The binder covers a patch of loops, strands and helix where charged and hydrophobic side chains mingle, on a Cache domain-containing protein from Burkholderiales. The structures are predictions, and every outcome comes from comparing predicted interfaces, with nothing measured.

Target sequence: MTKEEKMAQLLRYFMLGLCIFLFQSQVCLAAEESTPEQAKAMVKKAIAYYSANGREKTMAMVNDTNGMFNERDLYIVMYDLTGTVIAHGANKKLVGKNIIELRDVNGVLIMQEHLAAAKGKNDGWVNYKWPHPKKNELGNKSMYNEIVDDVMFACGIYR

Starting binder, a 91-residue minibinder: DKKDRLINFAIQVFDAIEKKDPKAFGIDASSLKKRLKKFSDSDSSLDDLVKFLEDVLSELKKAEKKAKKPKDKEFVDQFYNLLEALLYQFP

Predicted structure:
């Protein structure tokens, strides 16, 4: 093989490798489902914003469906420690409702498990059945939780 | 289709009622599922289905008031709250 032929073959391998890399990146970007790590990161992002801007600005940003805490299928929910929804990135109709006694179809005390998770149970995660946003079924929802001051921040995925 | 999604969610709620205590509400969950299937096969709208489920909520509230055992009141309340919360997911 001549030097020109060797160079062309190396460029072909480089371009093939780049195409495979770009294809994998595009597949990841086209994924419809968020990961547990992304949900946890969203909670930490909301807490950082809260620390810098305070409760009222954070509640407003969480409630904004076009805001920084609404990305793909991820959104933040804020609760007070009595179990009242104080901000909700997907459904403002829930704001102001106390759901401390709400159970899923399996009898899981959803809010009480959120509070337990925020105190360390199951590494901050709670699992329960909830309407899937796209499927005709109750889905397996997992929510990551952290408490700061008297506010609980939560973000979830469907498994 | 929003109507079909709400039907399927409601059926799963009524399945859970049947599995745990089918007589707890004074309402036959099997009968309610049959009535829900009629909405799937009919010209009924999502609003018609929502009205049907609001009537079920009303019957659950009546059943809660009539329940003699505290655990029966609590069980009826659980499903009232869940069904109401599911309705908030739809217009």
């Amino acid at each position: 093989m001549t030097k020109e032929e060797k160079m062309a073959q190396l460029l072909r391998y480089f371009m093939l490798g780049l195409c495979i890399f770009l294809f994998q990146s595009q597949v990841c970007l086209a994924a419809e489902e968020s990961t547990p790590e992304q949900a946890k990161a969203m909670v930490k992002k909301a807490i950082a914003y809260y620390s810098a801007n305070g409760r009222e600005k954070t509640m407003a940003m969480v409630n904004d469906t076009n805001g920084m805490f609404n990305e793909r299928d991820l959104y933040i929910v804020m609760y007070d420690l009595t179990g009242t929804v104080i901000a909700h990135g997907a459904n403002k109709k829930l704001v102001g409702k106390n759901i401390i006694e709400l159970r899923d179809v399996n009898g899981v005390l959803i809010m009480q498990e959120h509070l337990a998770a925020a105190k360390g149970k199951n590494d901050g995660w709670v699992n329960y059945k909830w309407p899937h946003p796209k499927k005709n079924e109750l889905g397996n929802k997992s929510m990551y939780n952290e408490i700061v001051d008297d506010v609980m921040f939560a973000c979830g995925i469907y498994r | 289709d929003k109507k079909d999604r709400l039907i399927n969610f409601a059926i799963q709620v009524f399945d859970a009622i049947e599995k745990k205590d089918p007589k707890a509400f004074g309402i036959d969950a099997s009968s309610l599922k049959k009535r829900l299937k009629k909405f799937s096969d009919s010209d009924s709208s999502l609003d018609d289905l929502v009205k049907f489920l609001e009537d079920v909520l009303s019957e659950l509230k009546k059943a809660e008031k009539k329940a003699k055992k505290p655990k029966d009141k609590e069980f009826v309340d659980q499903f009232y709250n869940l069904l109401e919360a599911l309705l908030y997911q739809f217009p």

The binder faces the target with helices 1 and 4. Each round mutates the running best, initially the starting binder, and is ranked against it.

## Round 1

What does p.Arg5Gln + p.Glu74Tyr do? Arg5, in helix 1, hydrogen-bonds to the backbone of target His132, Pro133 and Lys135 and rests on Asn136. Glu74, in helix 4, grazes target Arg103.

The pair ranks far worse, and the model cannot place the binder reliably. Glutamine may be too short to replace arginine's hydrogen bonds, but the two mutations cannot be judged separately.

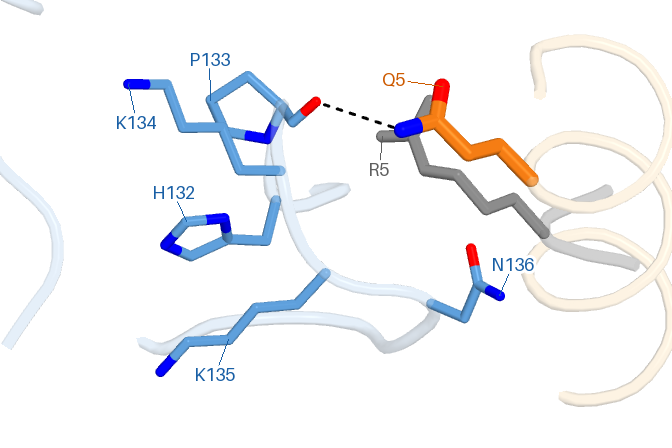
p.Arg5Gln beside target His132 to Asn136, with the old side chain gray, the new one orange and target residues blue. In every panel, a dashed line is a polar contact in that particular model; a bond that most other predictions lack is treated as absent in the text.

## Round 2

How does p.Ala16Trp + p.Gln89Tyr fare? Ala16, in helix 1, brushes target Val105, while Gln89, in helix 4, lightly touches target Asn91, Leu94, Trp130 and Pro131.

It ranks worse. Trp16 lies against Val105 and hydrogen-bonds to its backbone, and Tyr89 meets Leu94 and hydrogen-bonds to Asn91 and Lys97. These added contacts do not explain the decline.

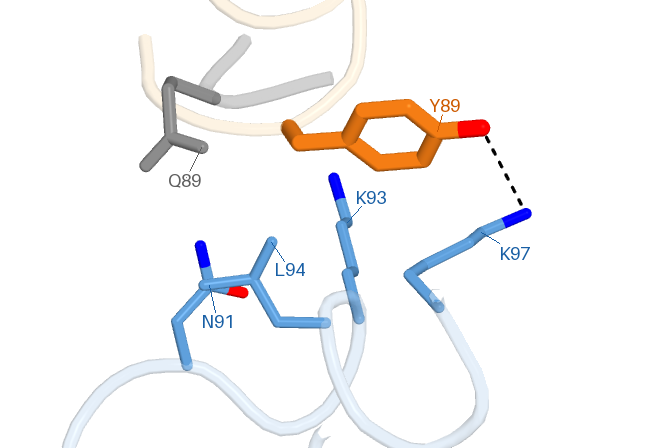
p.Gln89Tyr with target Asn91, Lys93, Leu94 and Lys97, the old binder laid onto the new pose.

## Round 3

What happens with p.Leu86Lys? Leu86, in helix 4, sits against target Pro131.

The design ranks far worse and has no dependable pose. A charged side chain probably suits proline's nonpolar ring poorly.

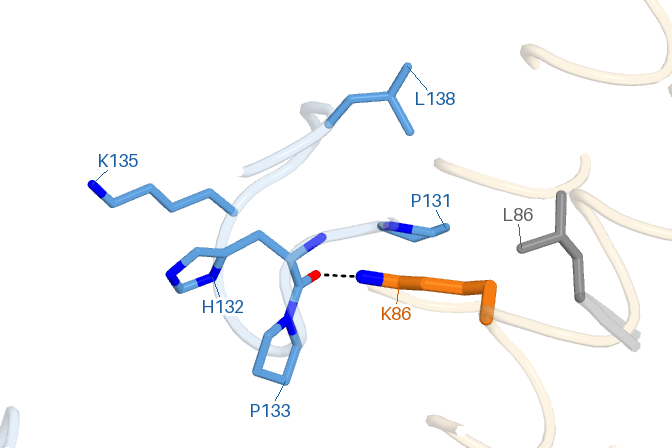
p.Leu86Lys near target Pro131, His132, Pro133, Lys135 and Leu138.

## Round 4

Where does p.Asn81Tyr + p.Leu86Met land? Both are in helix 4, with Asn81 skimming target Leu102 and Leu86 resting on Pro131.

This pair ranks far worse, its placement uncertain. Methionine is nonpolar, so shape may matter at 86 too, though the bulky tyrosine could equally be responsible.

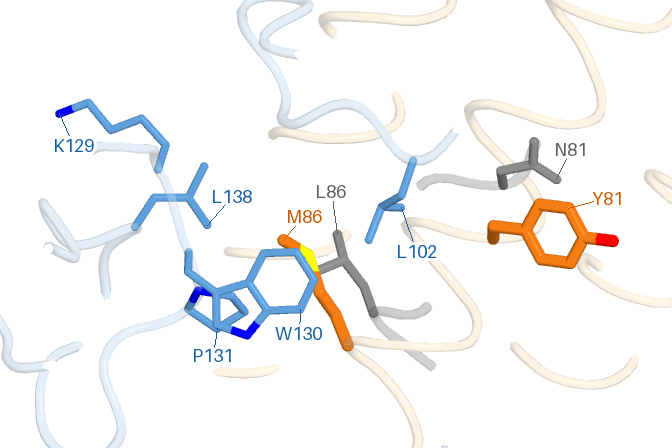
p.Asn81Tyr + p.Leu86Met with target Leu102, Trp130, Pro131 and Leu138.

## Round 5

What follows from p.Asn81Pro? Asn81 makes only glancing contact with target Leu102.

The mutant ranks worse. Pro81 keeps that light touch and binder Ala85 gains target Trp130, but binder Leu82 loses Asp104. Proline lacks a backbone hydrogen-bond donor and may distort helix 4.

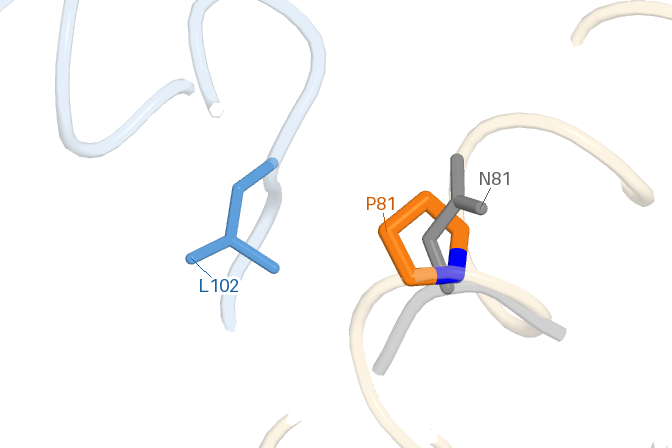
p.Asn81Pro beside target Leu102.

## Round 6

How does p.Leu86Ile compare? It swaps the leucine on target Pro131 for its isomer.

It ranks better and becomes the running best. Ile86 still meets Pro131, binder Gln89 joins it there, and the backbone of binder Phe90 hydrogen-bonds to target Lys93. Branching nearer the backbone may seat the helix more snugly while keeping the contact nonpolar.

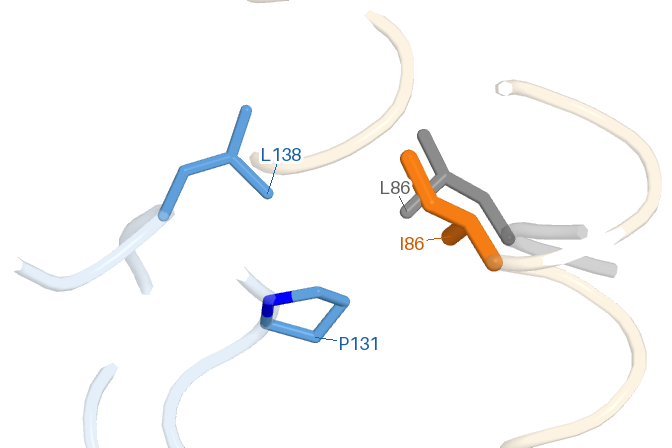
p.Leu86Ile with target Pro131 and Leu138.

## Round 7

What comes of p.Pro91Gln? Pro91, the binder's final loop residue, makes a backbone hydrogen bond to target Lys93.

The design ranks about the same, so proline stays. Gln91 keeps the bond and leans on Lys93. Helix 1 gains contacts with target Val105, Asn136 and Glu137, while binder Phe90 loses its bond to Lys93, so the changes may cancel.

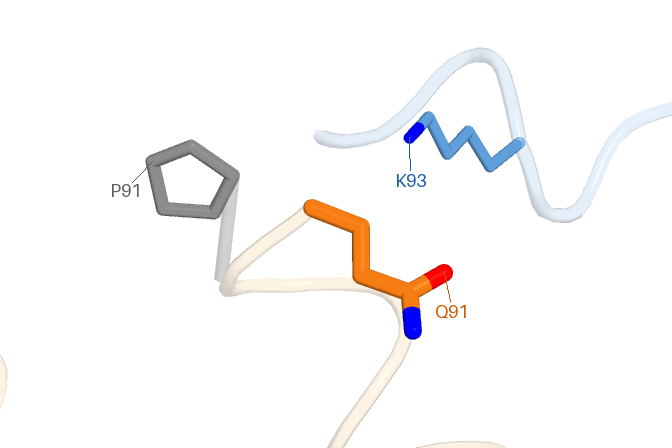
p.Pro91Gln beside target Lys93.

## Round 8

And p.Pro91Asp? It puts a negative side chain where proline's backbone bonds to target Lys93.

The rank hardly moves, and proline is again retained. Asp91 keeps the backbone bond and adds a salt bridge to Lys93, but binder Phe90's bond disappears. An ion pair at a flexible, presumably exposed chain end may be worth little.

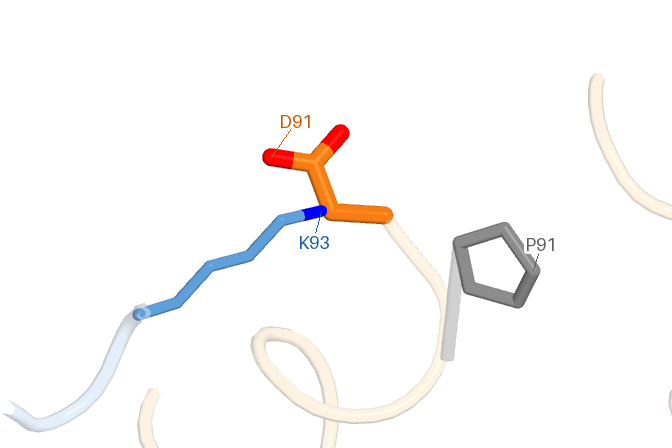
p.Pro91Asp beside target Lys93.

## Round 9

What is the effect of p.Phe9Met? Phe9, in helix 1, nestles against target Pro131, Glu137 and Leu138.

Methionine ranks worse. It reaches the same residues, although binder Leu82 loses target Asp104. A flexible chain probably fills this spot less well than a flat ring.

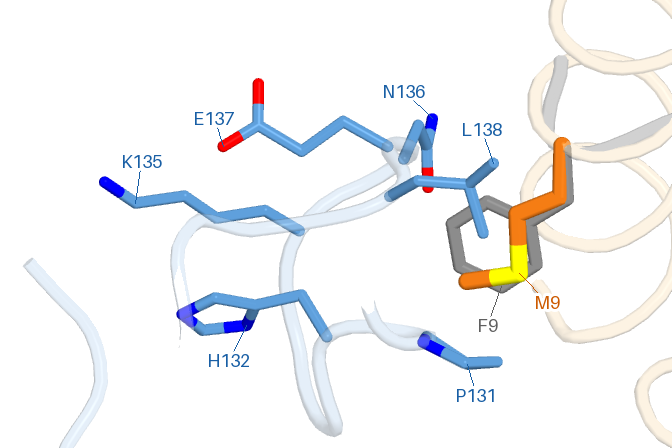
p.Phe9Met with target Pro131, His132 and Lys135 to Leu138.

## Round 10

How does p.Phe9Arg + p.Ile86Leu rank? Both old residues touch target Pro131, and Phe9 also meets Glu137 and Leu138.

It ranks far worse, with no trustworthy binding geometry. The return to leucine undoes an earlier gain, and arginine probably adds a penalty by bringing charge against Pro131 and Leu138. Their shares are unknown.

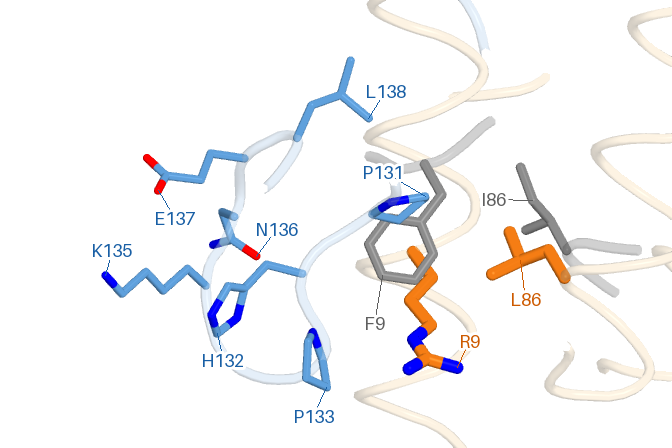
p.Phe9Arg + p.Ile86Leu with target Pro131 to Pro133 and Lys135 to Leu138.

## Round 11

What results from p.Asn8Gly + p.Ala85Ile? Asn8, in helix 1, lies on target Asn136, and Ala85, in helix 4, on target Leu102 and Trp130.

The pair ranks better, and both mutations enter the running best. Gly8 only grazes Asn136, while Ile85 keeps alanine's partners and adds Leu94 and Lys97. Binder Phe9, Gln12 and Ala16 gain target Asn136, Glu137 and Val105 respectively, and binder Tyr88 loses its hydrogen bond to Lys97. Filling a largely hydrophobic patch is a plausible reason, but neither mutation is tested alone.

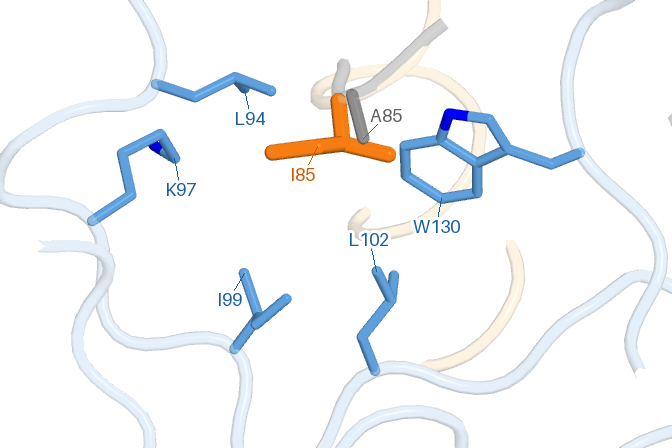
p.Ala85Ile with target Leu94, Lys97, Ile99, Leu102 and Trp130.

## Round 12

What about p.Leu82Val + p.Glu84Leu, both in helix 4? Leu82 spans target Leu102, Asp104 and Val105, whereas Glu84 has no lasting target partner.

The result ranks far worse. Val82 holds only Asp104, and Leu84 still finds no partner. Binder Ile85 loses target Leu94 and Lys97, though Ile86 gains Leu138. Valine may be too short, but an effect from position 84 cannot be excluded.

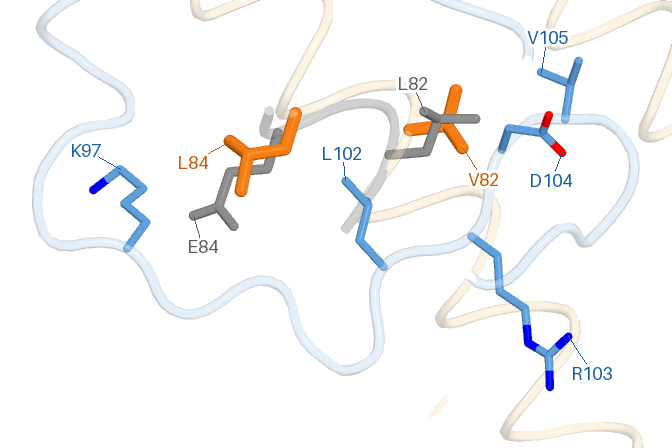
p.Leu82Val + p.Glu84Leu with target Lys97 and Leu102 to Val105.

## Round 13

What does p.Gln12Glu bring? Gln12, in helix 1, lies along target Glu137 and Leu138 and hydrogen-bonds to the latter's backbone.

The two rank about level, and glutamine stays. Glu12 keeps these contacts, and binder Arg5 gains a backbone hydrogen bond to target Asn136. Size and hydrogen bonding seem to matter more here than charge.

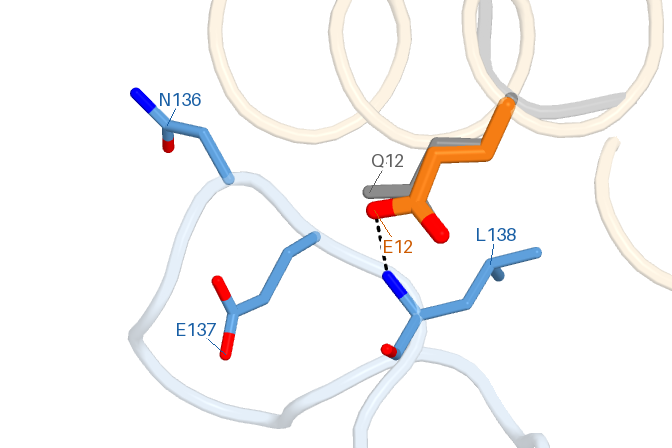
p.Gln12Glu with target Asn136, Glu137 and Leu138.

## Round 14

How does p.Phe79His turn out? Phe79, in helix 4, just reaches target Val105.

Its rank is essentially unchanged, so phenylalanine remains. His79 has no persistent target contact, and binder Arg5 again gains a backbone bond to target Asn136. The lost touch probably contributes little.

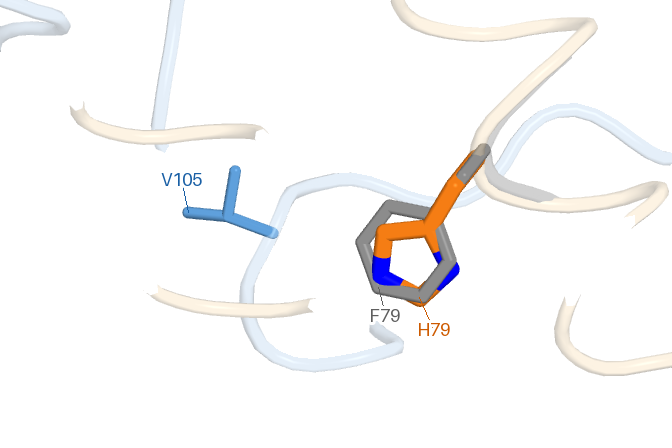
p.Phe79His near target Val105.

## Round 15

Where does p.Asn81Asp leave the design? Asn81 still sits at the fringe of target Leu102.

It ranks much as before and is not carried forward. Asp81 brushes Leu102 just as lightly. This tolerance suggests that proline's cost arose from the backbone rather than from losing asparagine.

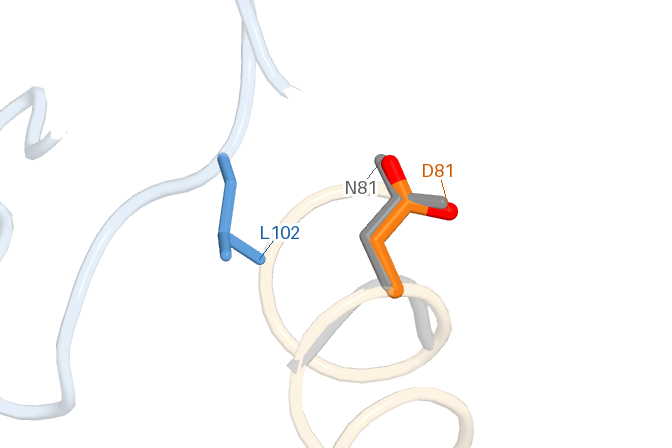
p.Asn81Asp beside target Leu102.

## Round 16

What happens with p.Phe9Trp? Phe9 now contacts target Pro131, Asn136, Glu137 and Leu138.

The larger ring ranks worse. Trp9 trades Asn136 for His132 and hydrogen-bonds to the backbone of His132, Lys135 and Glu137. Binder Arg5 shifts toward Lys135 and Asn136, losing its His132 bond and its packing against Pro133, and binder Ile85 loses target Lys97. Tryptophan seems to crowd Arg5, so phenylalanine may have the best size of those tried.

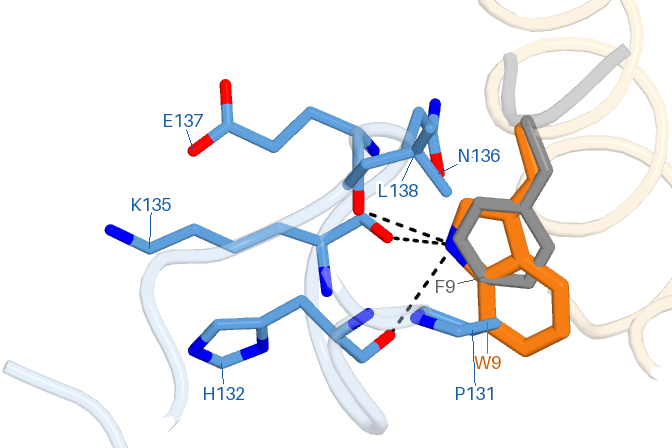
p.Phe9Trp with target Pro131, His132 and Lys135 to Leu138.

## Round 17

How does p.Arg5Phe fare? Arg5 hydrogen-bonds to the backbone of target His132 and Pro133 and lies against Pro133 and Asn136.

Phenylalanine ranks far worse. Phe5 rests only on Pro131. Binder Ile85 and Tyr88 lose target Leu94 and Lys97 respectively, though Gln89 gains a backbone bond to target Asn91. The loop's carbonyls probably need a long hydrogen-bond donor, which also fits the glutamine result.

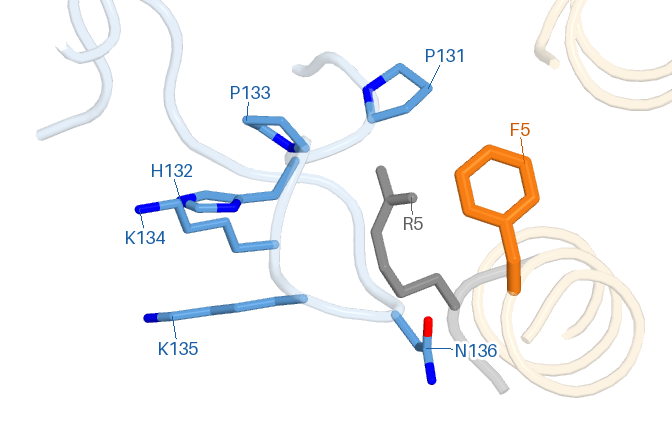
p.Arg5Phe with target Pro131 to Asn136.

## The overall best

The best design carries p.Asn8Gly + p.Ala85Ile + p.Leu86Ile. It ranks far better than the start, with a confidently predicted interface.

Final sequence: DKKDRLIGFAIQVFDAIEKKDPKAFGIDASSLKKRLKKFSDSDSSLDDLVKFLEDVLSELKKAEKKAKKPKDKEFVDQFYNLLEIILYQFP

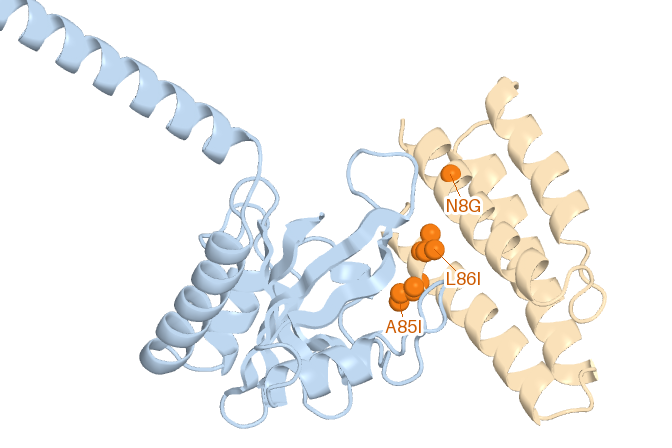
The final complex, with the target pale blue, the binder pale orange and side chains that differ from the start as orange spheres.

## What this target wants

On helix 1, the predictions favor arginine at 5 to hydrogen-bond to the backbone of target His132 and Pro133, and phenylalanine at 9 against target Pro131 and Leu138. Position 12 accepts glutamine or glutamate.

On helix 4, they favor nonpolar side chains: isoleucine at 86, probably leucine at 82 across target Leu102 and Val105, and probably isoleucine at 85 against target Leu94, Leu102 and Trp130, the last supported only together with Gly8. Binder positions 79, 81 and 91 tolerate the polar replacements that were tried alone, without gain.

The predictions argue against removing Arg5, resizing Phe9, placing lysine at 86 or putting proline at 81. Extra hydrogen bonds or bulk alone do not reliably improve predicted binding.